Client: My target is the dehydratase FabZ from Pelotomaculum thermopropionicum: MLDINQIKEIIPHRYPFLLVDRILSVEDGRKAVGLKNVSANEPYFQGHFPGYPVMPGVLIIEAMAQVGAVAVLRLPEFAGKMAFFAGIDRARFRRQVVPGDQLRIEVELQKLRGTVGKARGAAYVGQELAAEAELMFAVR

My starting binder is this nanobody: EVQLVESGGGQVETGGSLRLSCQASGSVSLIDYDAWFRQRPGKEREFVATIDVEKGTPTYGSSVKGRFTISRDNAKSTVYLQMNSLKPEDTAVYYCYAQTFTSRSWGQGTQVTVSS

Where do they meet?

Consultant: With each chain numbered sequentially, the site spans target helices (Q6, E9, I10, L73, R74), a strand (L24 to V26) and loops (M1, L2, D28, L75 to E77, A79). Binder Y33, F47, T50 and Y97 gather around target P76, while CDR3 hydrogen-bonds to the target's backbone. All structures and binding effects here are computed, not measured.

Client: What is the binding consequence of the first trial, P58L in CDR2 with F101Y in CDR3?

Consultant: Enhanced binding is predicted, so this becomes the parent, the design that later mutations build on. Y101 keeps phenylalanine's packing against target M1, L2 and V26 and its backbone hydrogen bond to R74, and adds a bond to the V26 backbone. Position 58 has no stable contact either way, so the new hydroxyl is a plausible cause, though it isn't isolated.

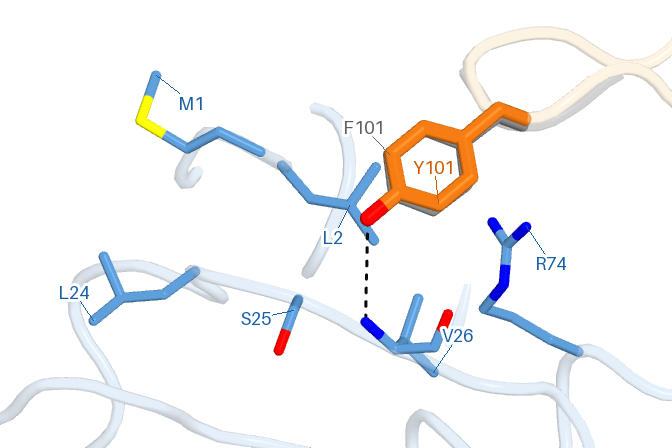
F101Y near target M1, L2 and V26, with the old side chain gray, the new one orange and target residues blue. Here and below, any dashes link polar atoms that lie close in one sampled model; the text follows the consensus of the predictions, so the two can differ.

Client: Would it bind better or worse after Y33A, T100V and Y101L?

Consultant: Far worse, by prediction, with no reliable placement on the target. In CDR1, alanine cannot reproduce Y33's hydrogen bond to target D28 or its ring packing against D28 and P76. Leucine lacks Y101's hydroxyl, while T100 only grazes target R74, so I suspect the lost tyrosines.

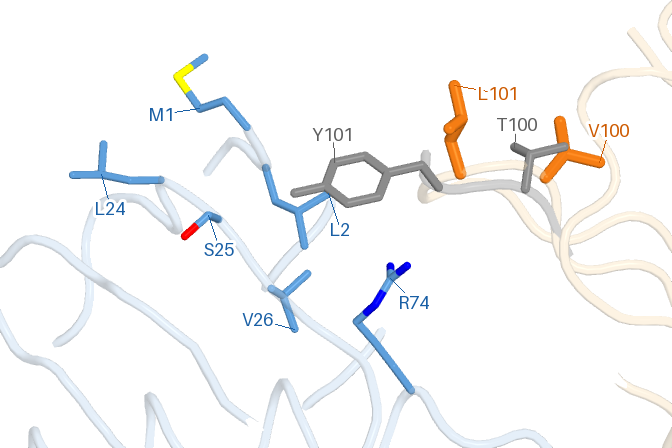
Y101L and T100V laid onto the parent's pose, near target M1, L2, V26 and R74.

Client: Does T102H with R104N, both in CDR3, retain, exceed or fall short of the parent's binding?

Consultant: It is predicted to fall far short, and no convincing complex emerges. In the parent, T102 just brushes target Q6, whereas R104 hydrogen-bonds to the backbone of target E9 and L73. Asparagine may be too short to bridge them.

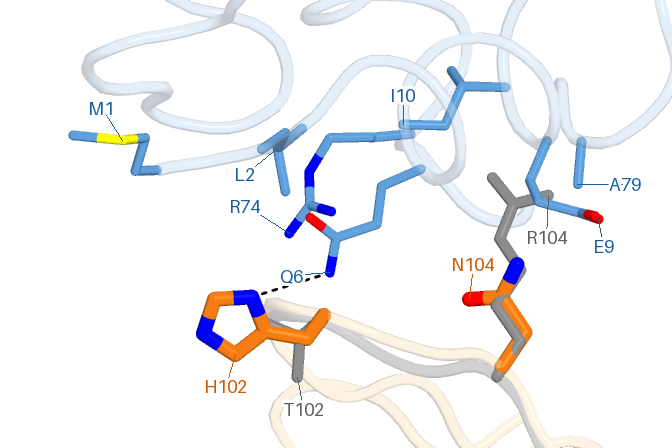
R104N and T102H near target Q6, E9 and I10.

Client: Do Q99W, T102H and R104H undermine what the parent does well?

Consultant: Yes, predicted binding drops sharply, and the pose is uncertain. Binder Q99 hydrogen-bonds to the target's R74 backbone, so this trial swaps two flexible backbone partners, Q99 and R104, for rigid rings. Their shares of the damage can't be separated.

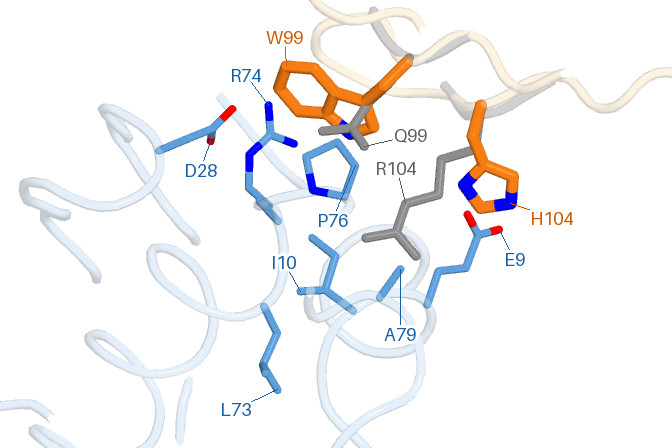
Q99W and R104H laid onto the parent's pose, near target E9, L73 and R74.

Client: Are D32E and D34L in CDR1, with D52N in CDR2, an improvement or a regression?

Consultant: A predicted improvement, and the new parent. None of the three aspartates has a stable contact. The longer E32 reaches a salt bridge with target R74, although it also approaches the like-charged D28. L34 and N52 gain no steady partner, while binder T102 now rests against target Q6. The bridge may help, as may shedding two negative charges.

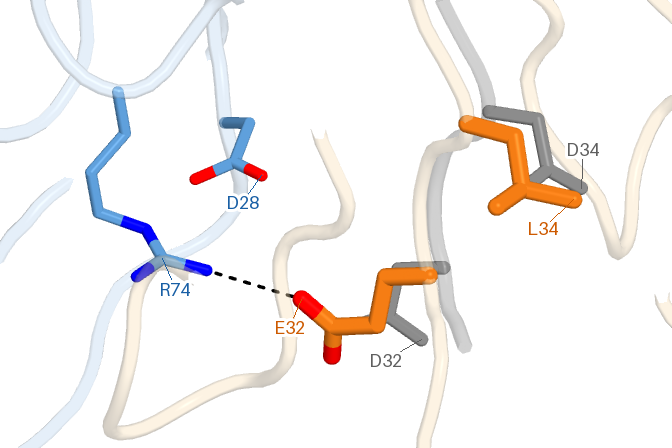
D32E and D34L with target D28 and R74.

Client: Do Q99G, T102I and R104Y improve or worsen binding?

Consultant: They worsen predicted binding greatly, leaving no dependable pose. Glycine removes the side chain that bonds to target R74. Tyrosine probably cannot stand in for R104, which in this parent lies against target I10 besides making its two backbone bonds.

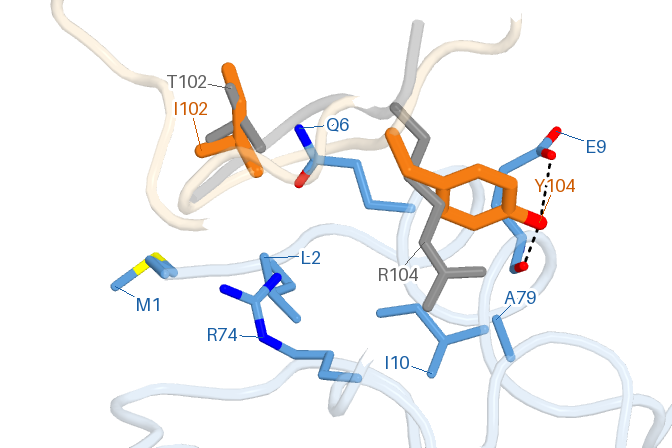
R104Y and T102I near target Q6, E9 and I10.

Client: How would you summarise E32R with T102L?

Consultant: Much reduced binding is expected, and the binder can't be placed with confidence. Arginine puts a positive charge where E32 pairs with target R74, so repulsion is plausible despite nearby D28. Leucine could also disturb the contact with target Q6.

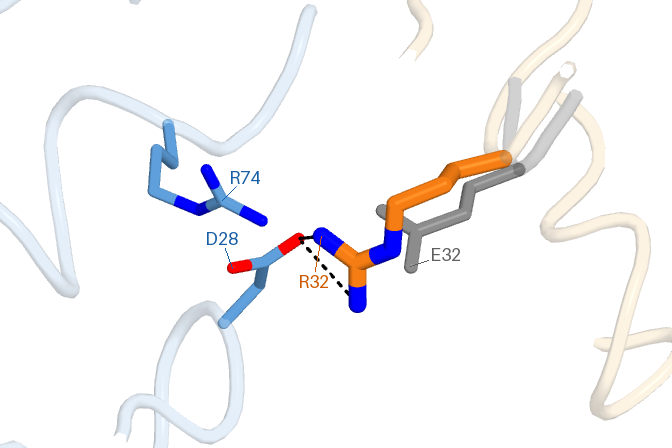
E32R with target D28 and R74.

Client: Would binding be better or worse after Y101R and T102I?

Consultant: Neither; it is predicted to be similar, so the parent stays. R101 loses target V26 but still packs against M1 and L2, keeps the backbone bond to R74 and gains a bond to the M1 backbone. Its long stem and polar tip may substitute for tyrosine. I102 meets target Q6 as threonine does.

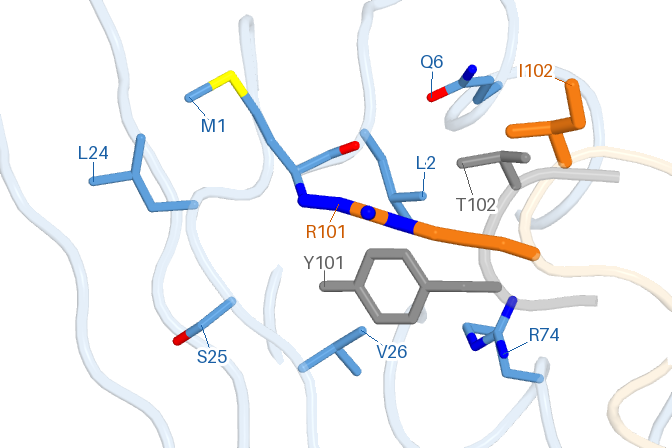
Y101R and T102I near target M1, L2, Q6 and V26.

Client: How do Y33T, Y101H and T102A measure up to the parent?

Consultant: They fall far short in the prediction, with no trustworthy pose. All three side chains shrink, which probably thins the packing against target P76, the M1 and L2 patch, and Q6.

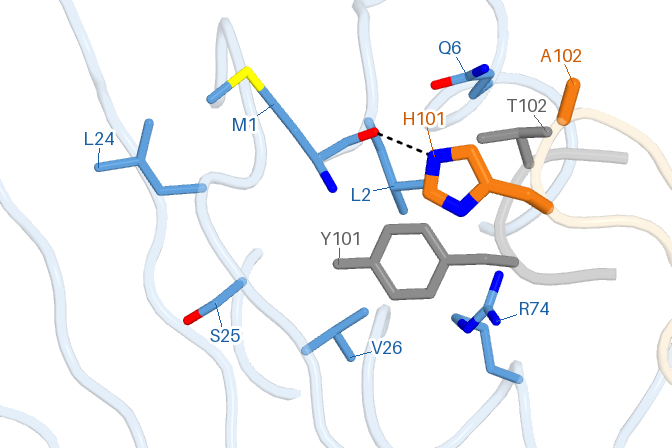
Y101H and T102A near target M1, L2, Q6 and V26.

Client: Does Y33T with Y101I build on the parent or undermine it?

Consultant: It badly undermines predicted binding, and again no clear pose forms. Binder T102 is intact here, so replacing the two tyrosines is enough. Short, branched side chains probably can't reproduce their hydrogen bonds to target D28 and V26.

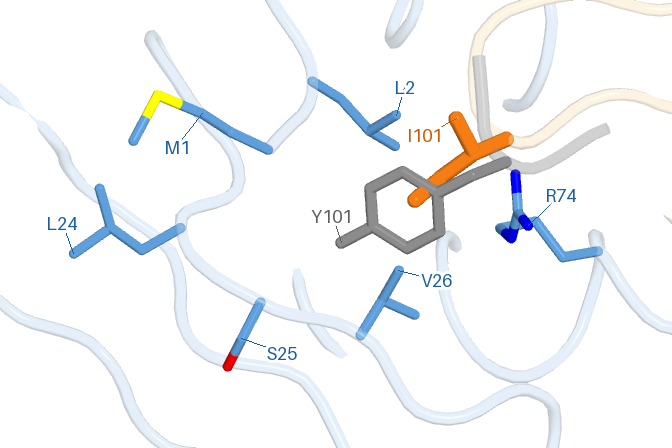
Y101I near target M1, L2 and V26.

Client: Is the CDR3 trio Y97V, T100I and R104H an improvement or a regression?

Consultant: A large predicted regression. The binder shifts, V97 loses target P76, and I100 has no stable contact. H104 rests on target A79 instead of bridging E9 and L73. Binder T102 picks up target E9 and I10, but F47 leaves target P76 and Y101 leaves M1, so the disruption spreads beyond the mutated positions.

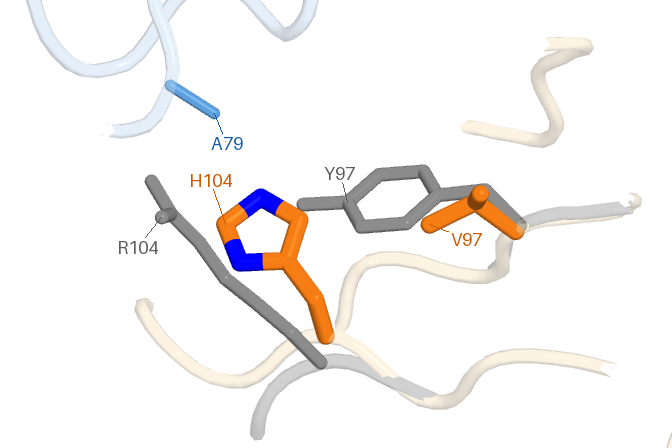
R104H and Y97V with target A79, the parent laid onto the new pose.

Client: Does E54K in CDR2 improve or worsen binding?

Consultant: It improves predicted binding and is carried forward. Neither side chain touches the target steadily, so contacts don't explain the gain. Longer-range attraction to a site containing E9, D28 and E77 is one possibility.

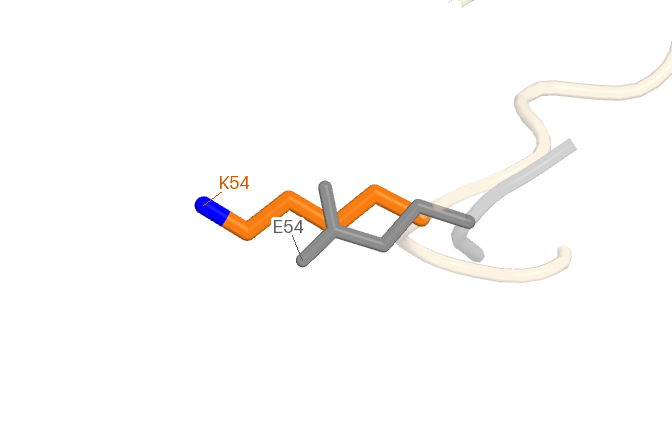
E54K, with no target residue close enough to draw.

Client: What is the consequence of Y33M, Y97W and R104F?

Consultant: Greatly reduced binding is predicted, with no settled pose. Two of the rings around target P76 are replaced, and phenylalanine's side chain cannot donate arginine's hydrogen bonds. Any of the three could contribute.

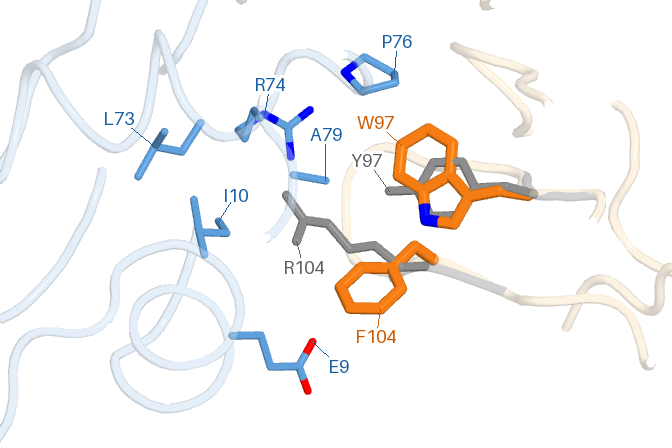
R104F and Y97W laid onto the parent's pose, near target E9, L73 and P76.

Client: Better or worse after Y33D and Y101G?

Consultant: Far worse, the prediction suggests, and it offers no firm placement. Aspartate would put a negative charge near target D28, while glycine leaves no side chain to cover target M1, L2 and V26.

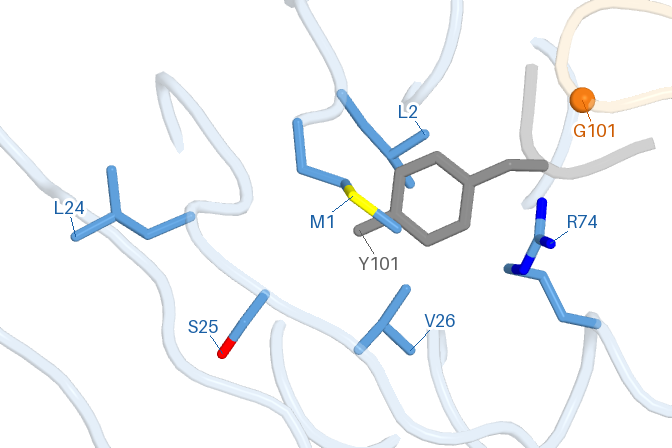
Y101G near target M1, L2 and V26.

Client: Does R104Y alone retain, exceed or fall short of the parent's binding?

Consultant: It falls far short, as modelled. Tyrosine lies against target E9 and I10 but makes neither backbone bond, and binder Y101 switches its hydrogen bond from target V26 to M1. I infer that packing cannot replace arginine's ability to donate to two backbone carbonyls at once, which fits every trial that changes R104.

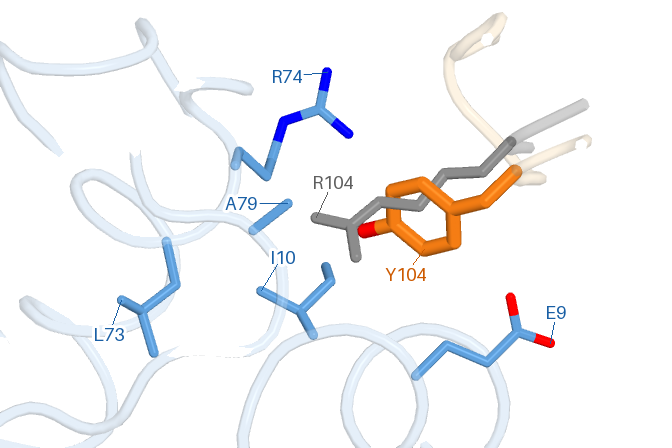
R104Y near target E9, I10 and L73.

Client: Does Y101I alone undermine the parent, keep pace or build on it?

Consultant: It undermines predicted binding, though less severely than R104Y. The backbone bond to target R74 survives, but the contacts with M1, L2 and V26 vanish. Phenylalanine, tyrosine and arginine all reach M1 and L2, so length seems to matter more than greasiness.

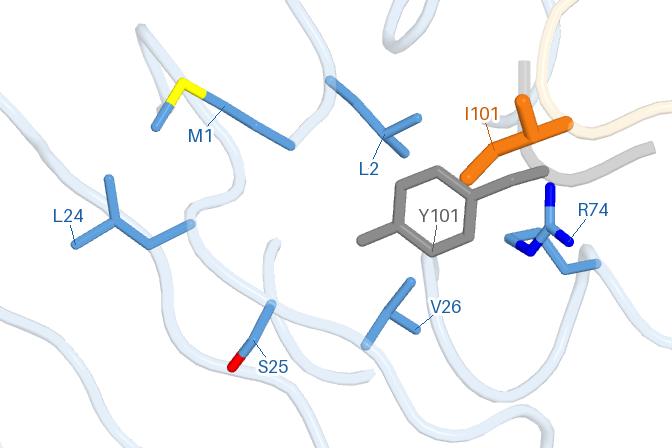
Y101I with target M1, L2, V26 and R74.

Client: Which design is best overall?

Consultant: The one carrying D32E, D34L, D52N, E54K, P58L and F101Y: EVQLVESGGGQVETGGSLRLSCQASGSVSLIEYLAWFRQRPGKEREFVATINVKKGTLTYGSSVKGRFTISRDNAKSTVYLQMNSLKPEDTAVYYCYAQTYTSRSWGQGTQVTVSS

It is predicted to bind far better than the start, with moderate confidence in its interface.

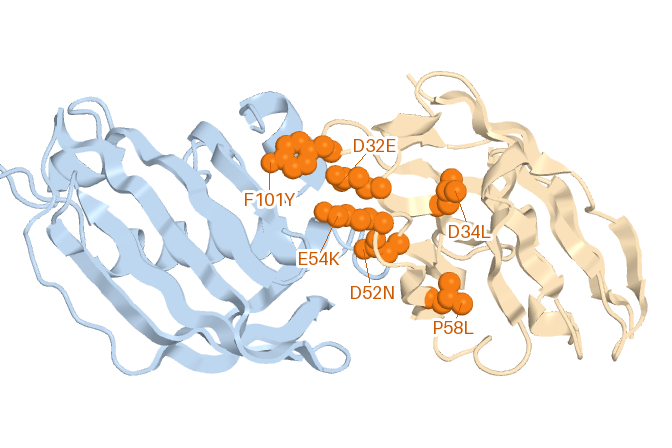
The final complex, with the target pale blue, the binder pale orange and the mutated side chains as orange spheres.

Client: What does this target want from a binder?

Consultant: The predictions favor CDR3 side chains that hydrogen-bond to the target's backbone. The clearest case is arginine at 104, bridging target E9 and L73. Position 101 suits a long side chain that covers target M1 and L2, preferably with a polar tip, as in tyrosine.

They also favor keeping binder Q99 and E32 against target R74, Y33 against D28, and Y33, F47, T50 and Y97 around P76, though no trial isolates these. Less negative charge away from the contacts may help, most clearly at 54. Avoid replacing R104 or shortening 101, and be wary of losing Y33 or reversing the charge at 32.